# Design review: an antibody Fv against the CheW-like domain of CheA

The target is the CheW-like domain of chemotaxis protein CheA from *Cereibacter sphaeroides*.

Target sequence: VLDGMVVDVGGQTMVVPVSAIVETLRPRPADIHVLGSGDQVVAIRGSLVPIVDCGSIFGFRAPVRSYEESVLLLVETARQKLCALVVDTIHDQRQVVIKGLENGYGRIPGVAAATILGDGRIALIIAPEEAVDIGTS

Starting Fv, numbered sequentially along each chain: VH: QVQLQQWGAGLLKPSETLSLTCAVYGGSLSGYYLSWIRQPPGKGLEWIGEIDHEGSTNYNPSLKSRVTMSVDTSKNQFSLKVSSVTAADTAVYFCARQRKRSNGEVVWGKGTTVTVSS VL: QSVLTQPPSASGTPGQRVSISCSGSSSDENYALVWWYQQLPGTAPKLLIFQAFKRPSGVPDRFSGSKSGTSASLAISGLRSEDEADYYCAAIFLADFTDVFGTGTKVTVL

The two are predicted to dock like this:
């Protein structure tokens, strides 16, 4: 059983473990900066936090060109890395039963497992540390 | 460059067990999914299943009751067995290696024709 | 049993753009990570697109992938006679994390 935030990314229902979520944000254009490397960051309380586009790293949609209408989930990994995950829509928080495959990590980068929601939809459980590692490489 | 070489008996009678082997040259098994795909004559591709270097498998549900895959890390090889074959199992069988978490790195074997006749 | 449906054929003249769709049998079926393969007669499939949008090194940029909702497409722009082949999509079926291939599309260059 996992306590998770149900979100939508590129038409795919996903679950982000609540234990990894620090807060949710709707950024203003002034908070988004492009570094010299081309990487995008969001300014949060005086800190610059890398943006990781979940739709792009999971292959569900093309990268978002503008974040001002996006929802960001500020996540912290076990190694205390902070990243802002881009999702399209936040639905609700609920407890879900994890369905894992026997080979451990899934075939989809950044995905740990799956669950079936009460309405029969399949939701993918994000592996926050892996998603952050893929997105900040 | 990584190459996959595959071999096995190409002519079987009904009820026999199909057995194919794929060897990986110039690369490792660790960090990859190792799969088998088949293509009946004139028809499309059908995924049979996959295995990783630790022996964890995932099979096509329609074939699962007849399929066994295995890996031999000491020989850098992986294998497919399909039991109780019928004419419907006649196909070209391909092995493939796909990198975990990097879905664009995939290499295919050249295929092995398997014919099931009575 | 999961099925990814493609049109059985598509055609164009040299220089034209051809698109091939790939979709599940219903909106309830969820698939992720779309691959597109080209298969020339008598050969193993060759990867053209992975993760719905990305091209491996060495694949010409006239091949492009797109995805809208539960449907994916491969586009071949600037069609050439060498593009005459069979094309397959593939994806991961999310109910059991198995791979599913599309039904295949034969592209003819007129």
């Amino acid at each position: 059983v996992l306590d998770g935030m149900v979100v939508d990314v590129g038409g795919q229902t996903m679950v982000v473990p609540v234990s990894a979520i620090v807060e949710t944000l709707r950024p203003r254009p002034a908070d988004i900066h492009v570094l010299g490397s081309g990487d995008q960051v969001v300014a949060i309380r005086g800190s610059l936090v890398p943006i990781v586009d979940c739709g792009s790293i999971f292959g569900f949609r093309a990268p978002v060109r503008s974040y001002e209408e996006s929802v960001l989930l500020l996540v912290e990994t076990a190694r205390q890395k902070l990243c802002a995950l881009v999702v399209d829509t936040i639905h609700d928080q609920r407890q879900v039963v994890i369905k894992g495959l026997e080979n451990g990590y899934g075939r989809i980068p950044g995905v740990a497992a799956a669950t079936i929601l009460g309405d029969g939809r399949i939701a993918l459980i994000i592996a926050p540390e892996e998603a952050v590692d893929i997105g900040t490489s | 460059q990584v190459q996959l070489q595959q071999w096995g008996a190409g002519l079987l009678k009904p009820s026999e067990t199909l057995s194919l082997t794929c060897a990986v040259y110039g690369g490792s098994l660790s960090g990859y999914y190792l799969s088998w795909i088949r293509q009946p004559p004139g028809k499309g591709l059908e995924w049979i299943g996959e295995i990783d270097h630790e022996g964890s498998t995932n099979y096509n549900p329609s074939l699962k009751s007849r399929v066994t895959m295995s890996v031999d890390t000491s020989k850098n090889q992986f294998s497919l067995k399909v039991s109780s074959v019928t004419a419907a199992d006649t196909a070209v069988y391909f092995c493939a290696r796909q990198r975990k978490r990097s879905n664009g790195e995939v290499v295919w074997g050249k295929g092995t024709t398997v014919t099931v006749s009575s | 049993q999961s099925v990814l449906t493609q049109p059985p054929s598509a055609s164009g003249t040299p220089g034209q753009r051809v698109s091939i769709s790939c979709s599940g049998s219903s909106s309830d079926e969820n698939y992720a990570l779309v691959w597109w393969y080209q298969q020339l007669p008598g050969t193993a499939p060759k990867l053209l697109i992975f993760q719905a949008f990305k091209r491996p090194s060495g694949v010409p940029d006239r091949f492009s992938g797109s995805k809208s909702g539960t449907s994916a497409s491969l586009a071949i722009s600037g069609l050439r006679s060498e593009d005459e082949a069979d094309y397959y999509c593939a994806a991961i079926f999310l109910a059991d994390f198995t791979d599913v291939f599309g039904t295949g599309t034969k592209v003819t260059v007129l």

Nothing here has been measured; all structures and effects on binding are computed predictions.

## Design 1

Changing heavy arginine 101 to lysine and light alanine 95 to aspartate is predicted to hurt binding. Heavy Arg101, in CDR-H3, lies against target Tyr105 and forms a salt bridge with target Glu130, while light Ala95 only grazes target Ile122. Lysine keeps the charge but lacks arginine's flat guanidinium group, which may matter, though no reliable pose emerges to show it.

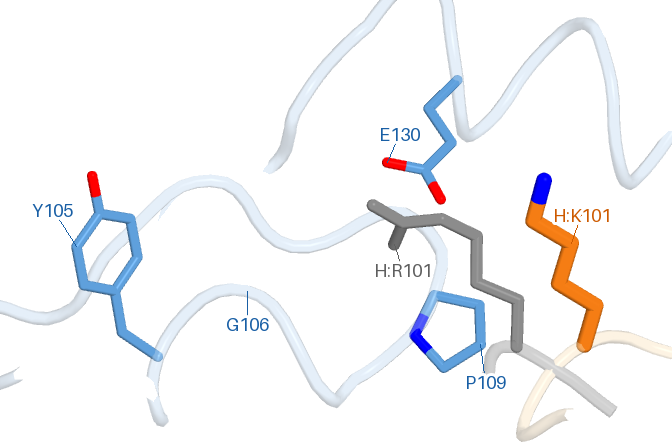
Heavy arginine 101 to lysine near target Tyr105 and Glu130, with the old side chain gray, the new one orange and target residues blue. Here and below, any dashes link polar atoms that lie close in one sampled model; the text follows the consensus of the predictions, so the two can differ.

## Design 2

The binder bearing heavy asparagine 103 to phenylalanine and light phenylalanine 53 to isoleucine probably sticks less well, by prediction, than the working design, still the starting Fv. Heavy Asn103 meets target Pro109, and light Phe53, in CDR-L2, covers target Arg61 and Ala62. Isoleucine may cover that loop less well than a ring, but its placement is uncertain.

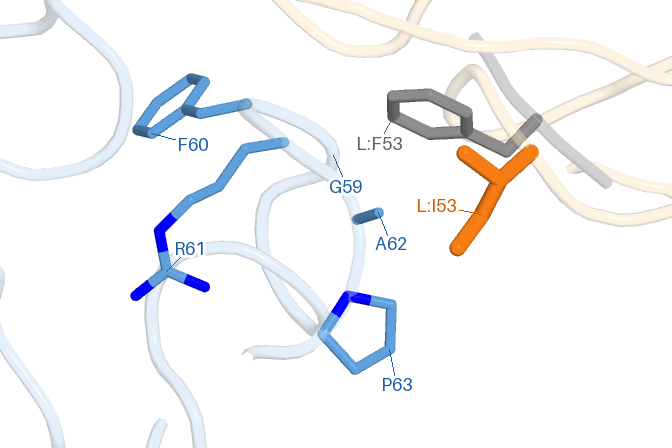
Light phenylalanine 53 to isoleucine beside target Arg61 and Ala62.

## Design 3

With heavy arginine 99 to lysine, light leucine 33 to proline and light glutamine 51 to asparagine, the modelled complex is weaker than the working design's. Heavy Arg99 has no stable contact, light Leu33 rests on target Ile108, and light Gln51 hydrogen-bonds to the backbone of target Ile57. Proline could distort CDR-L1, although the new geometry is unresolved.

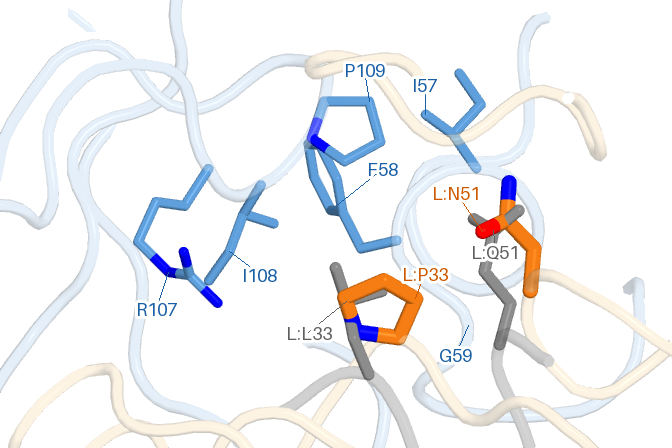
Light leucine 33 to proline and glutamine 51 to asparagine near target Ile57 and Ile108.

## Design 4

The predicted effect of heavy histidine 53 to aspartate, heavy serine 102 to histidine and light alanine 32 to threonine is to reduce binding. Of the original residues, only light Ala32 steadily touches the target, at Phe60. Threonine might crowd that spot, but without a dependable pose the cause stays open.

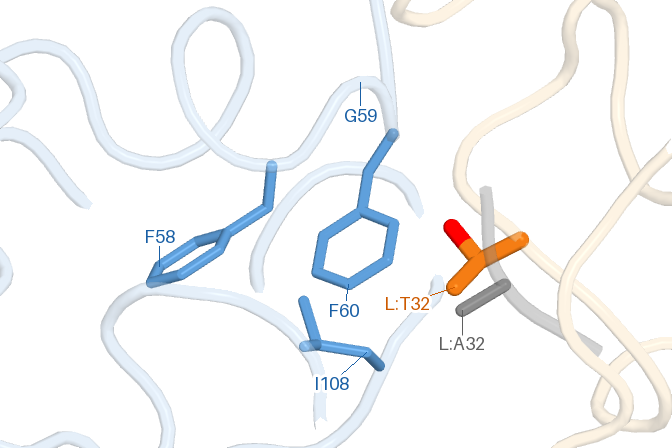
Light alanine 32 to threonine beside target Phe60.

## Design 5

Once heavy asparagine 103 goes to serine and light phenylalanine 93 to aspartate, the binder is expected to grip more loosely than the working design. Serine may lose heavy Asn103's contact with target Pro109. Light Phe93 has no lasting target contact, so any role is probably indirect. The variant cannot be placed with confidence.

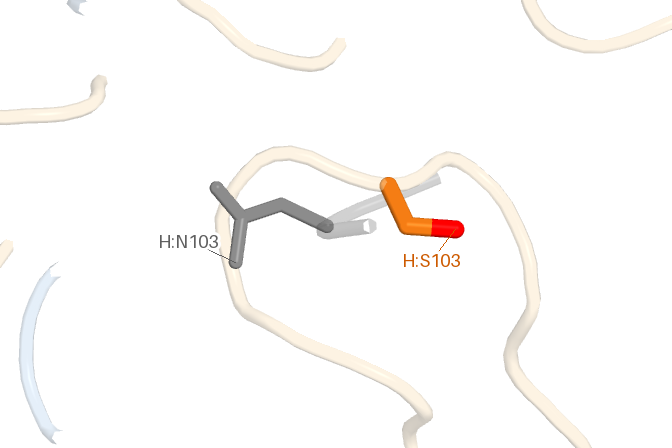
Heavy asparagine 103 to serine, with the old binder overlaid on the new pose and no target residue near enough to draw.

## Design 6

Changing light asparagine 30 to serine, light glutamine 51 to asparagine and light phenylalanine 97 to asparagine seems not to matter for predicted binding. Light Asn30 and Gln51 hydrogen-bond to target Gln12 and Ile57 respectively, and light Phe97 sits against target Ala114 and Leu124. The new pose is uncertain, and the contacts do not explain this tolerance. The edits are not kept.

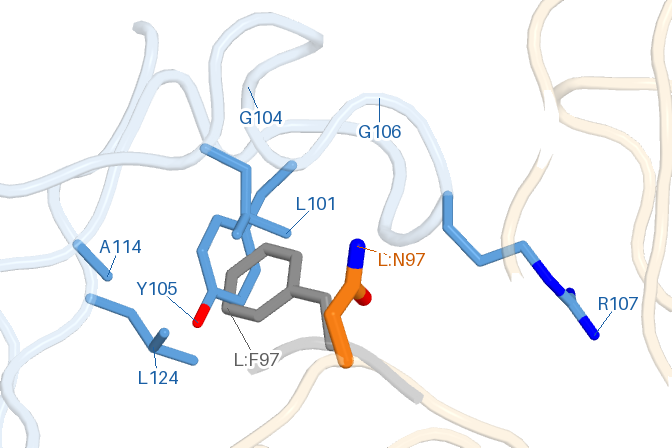
Light phenylalanine 97 to asparagine near target Ala114 and Leu124.

## Design 7

A binder carrying heavy glutamate 50, serine 56 and arginine 101 each changed to tyrosine is predicted to stick worse than the working design. Heavy Ser56 has no regular partner, but heavy Glu50 and Arg101 form salt bridges with target Arg107 and Glu130. Neutral tyrosines cannot replace those charge pairs, a plausible cost even with the pose unsettled.

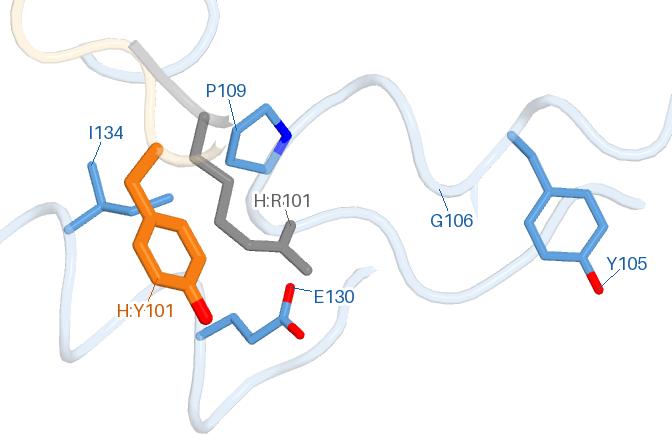
Heavy arginine 101 to tyrosine near target Tyr105 and Glu130.

## Design 8

With light asparagine 30 to glutamine and light alanine 95 to lysine, the computed complex is far tighter, and this becomes the working design. Light Gln30 keeps the hydrogen bond to target Gln12, settles against target Arg121 and Ile122, and hydrogen-bonds to the latter's backbone. Light Lys95 gives up alanine's marginal contact. Glutamine's extra methylene, reaching the target strand, is the likelier explanation, though neither edit is tested alone.

Elsewhere, heavy Arg101 gains a salt bridge with target Asp133, and light Leu33 a backbone hydrogen bond with target Phe58.

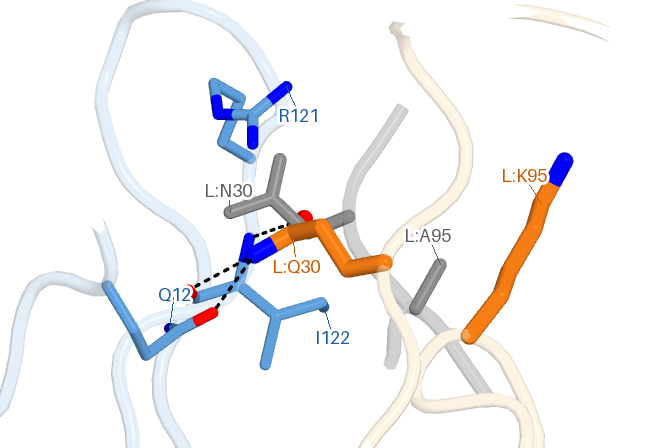
Light asparagine 30 to glutamine and alanine 95 to lysine with target Gln12, Arg121 and Ile122.

## Design 9

What heavy asparagine 58 to glutamine, light lysine 95 to valine and light phenylalanine 97 to asparagine do to predicted binding is reduce it sharply. In the working design, heavy Asn58 touches target Arg107, light Lys95 is unengaged, and light Phe97 nestles among target Leu101, Arg107, Ile108 and Leu124. No trustworthy pose results. Losing the ring from this largely hydrophobic patch looks costly, yet design 6 tolerates the same edit, so context or the accompanying edits probably matter.

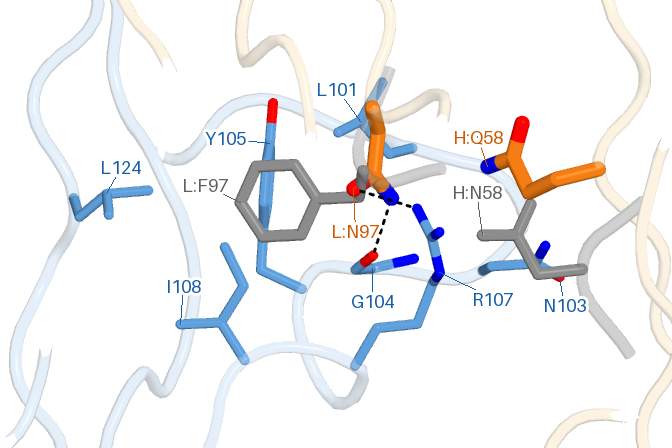
Light phenylalanine 97 to asparagine and heavy asparagine 58 to glutamine near target Leu101, Arg107 and Leu124.

## Design 10

Once heavy arginine 99 goes to lysine, heavy lysine 100 to aspartate and light glutamine 51 to leucine, the binder is expected to grip more tightly, and it becomes the working design. Heavy Asp100 rests on target Pro109, which lysine only brushed, and heavy Ser102 joins it. Light Leu51 trades glutamine's hydrogen bond to target Ile57 for packing against target Phe58 and Gly59, plausibly a good setting for a nonpolar side chain. Heavy position 99 remains unengaged.

These gains apparently outweigh losing the contacts of heavy Arg101, light Gln30 and light Ala32 with target Asp133, Gln12 and Phe60, respectively.

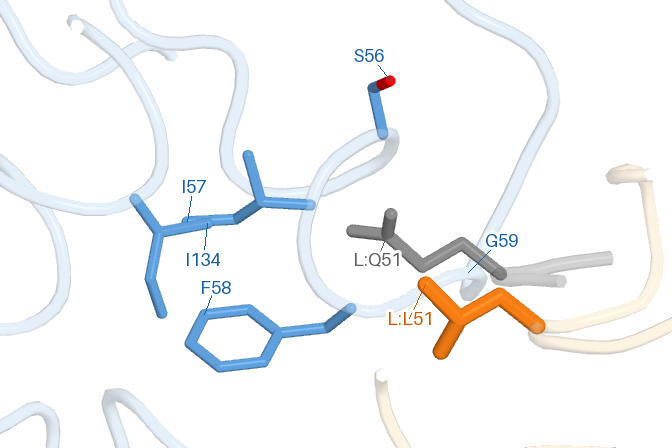
Light glutamine 51 to leucine beside target Ile57, Phe58 and Gly59.

## Design 11

Changing heavy leucine 34 to tyrosine, light aspartate 28 to asparagine, light lysine 54 to asparagine and light isoleucine 92 to leucine seems to help predicted binding slightly. All four enter the working design. Light Leu92 only skims target Ile108, where isoleucine packed, and the other new residues make no steady target contact.

The benefit may be indirect: heavy Arg101 now hydrogen-bonds to the backbone of target Gly106 and lies against it and target Ile108. Meanwhile, light Leu51 loses target Gly59 and light Leu94 loses target Leu124.

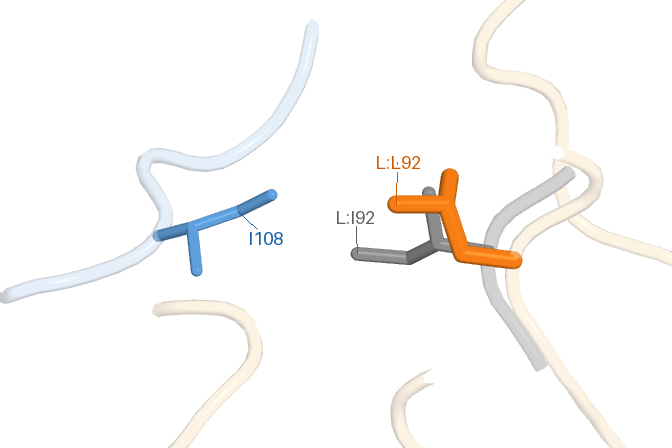
Light isoleucine 92 to leucine beside target Ile108.

## Design 12

The binder bearing heavy aspartate 52 to asparagine, light tyrosine 31 to glutamine and light asparagine 54 to lysine is predicted to stick about as well as the working design, which stays. Unlike tyrosine, light Gln31 engages the target, hydrogen-bonding with Gly10, Gln12 and Phe60; the other new residues make only glancing contact. However, light Leu51, Leu94 and Phe97 lose target Phe58, Ile122 and Ala114, respectively. The new polar contacts may merely offset lost hydrophobic packing.

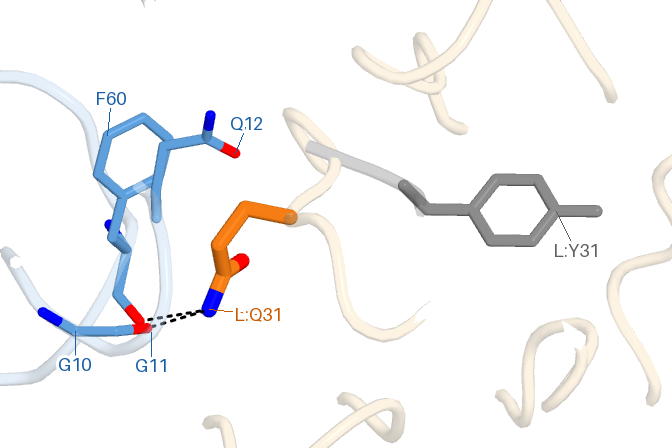
Light tyrosine 31 to glutamine near target Gly10, Gln12 and Phe60, with the old binder overlaid on the new pose.

## Design 13

With heavy aspartate 100 to tryptophan, heavy arginine 101 to serine, light tyrosine 31 to histidine and light phenylalanine 97 to valine, the modelled complex is looser than the working design's. The binder shifts. Heavy Trp100 meets target Asn103 and Gly106 instead of Pro109, heavy Ser101 bonds to the target backbone at Gly106, Gly110 and Val111, and light His31 finds no partner.

Light Val97 lies on target Gly104 and Tyr105, away from the hydrophobic patch, while light Gln30 loses its bond to target Ile122. The new contacts apparently cannot repay these losses.

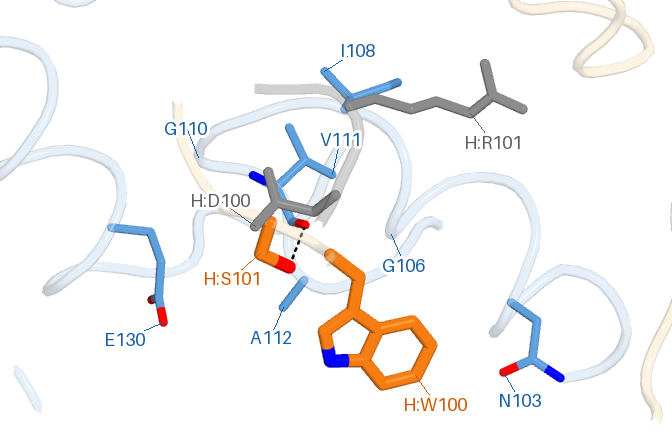
Heavy arginine 101 to serine and aspartate 100 to tryptophan near target Asn103, Gly106 and Val111, with the old binder overlaid on the new pose.

## Design 14

The computed effect of heavy serine 56 to asparagine, heavy arginine 101 to lysine and light leucine 33 to proline is to reduce binding greatly. Heavy position 56 stays peripheral. Heavy Lys101 keeps the backbone bond with target Arg107 but loses the bond to target Gly106, and its charge sits near that arginine, suggesting repulsion. Light Pro33 contacts target Gly59 and Phe60 instead of Ile108. The pose moves, and light Phe97 loses target Leu101 and Ala114. A regained salt bridge from heavy Glu50 to target Arg107 evidently does not compensate.

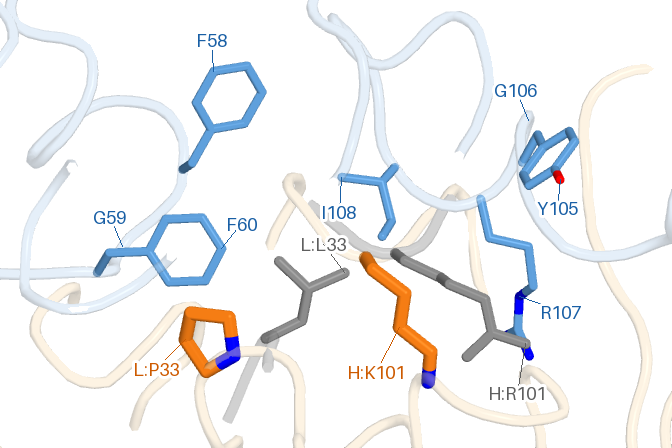
Heavy arginine 101 to lysine and light leucine 33 to proline near target Phe60, Arg107 and Ile108.

## The final design

Design 11 is the best overall, carrying the edits of designs 8, 10 and 11, and is predicted to bind far better than the start, with a confidently modelled interface.

Final sequence: VH: QVQLQQWGAGLLKPSETLSLTCAVYGGSLSGYYYSWIRQPPGKGLEWIGEIDHEGSTNYNPSLKSRVTMSVDTSKNQFSLKVSSVTAADTAVYFCARQKDRSNGEVVWGKGTTVTVSS VL: QSVLTQPPSASGTPGQRVSISCSGSSSNEQYALVWWYQQLPGTAPKLLIFLAFNRPSGVPDRFSGSKSGTSASLAISGLRSEDEADYYCAALFLKDFTDVFGTGTKVTVL

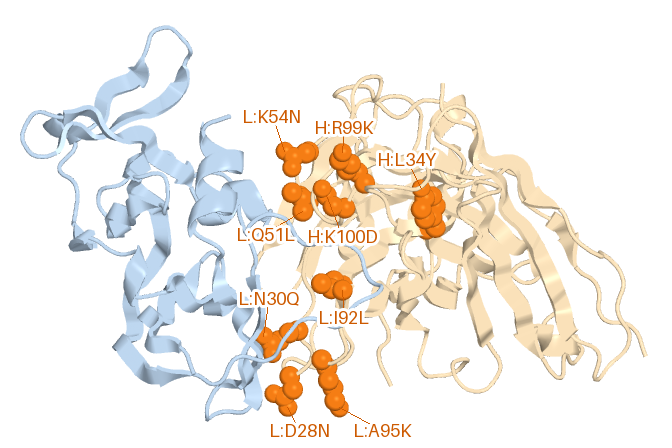
The final complex, with the target pale blue, the binder pale orange and side chains that differ from the start as orange spheres.

## What this target wants

Because edits always come in groups, preferences at single positions are inferences. On the light chain, the predictions favor glutamine at 30, long enough to reach the backbone of target Ile122, amid hydrophobic side chains: Leu33 on target Ile108, Leu51 on target Phe58, Phe53 over target Arg61 and Ala62, Leu94 on target Ile122, and Phe97 against target Leu101, Ala114 and Leu124.

On the heavy chain, they favor holding the target loop from Tyr105 to Pro109. Heavy Tyr33 and Glu50 meet its start, compact Asp100 and Ser102 meet its proline, and Arg101 hydrogen-bonds to its backbone.

The predictions argue against replacing heavy Arg101, even with lysine, and against proline at light 33, since every design containing either fares worse. They also show no benefit from adding hydrogen bonds at the expense of the light chain's hydrophobic packing.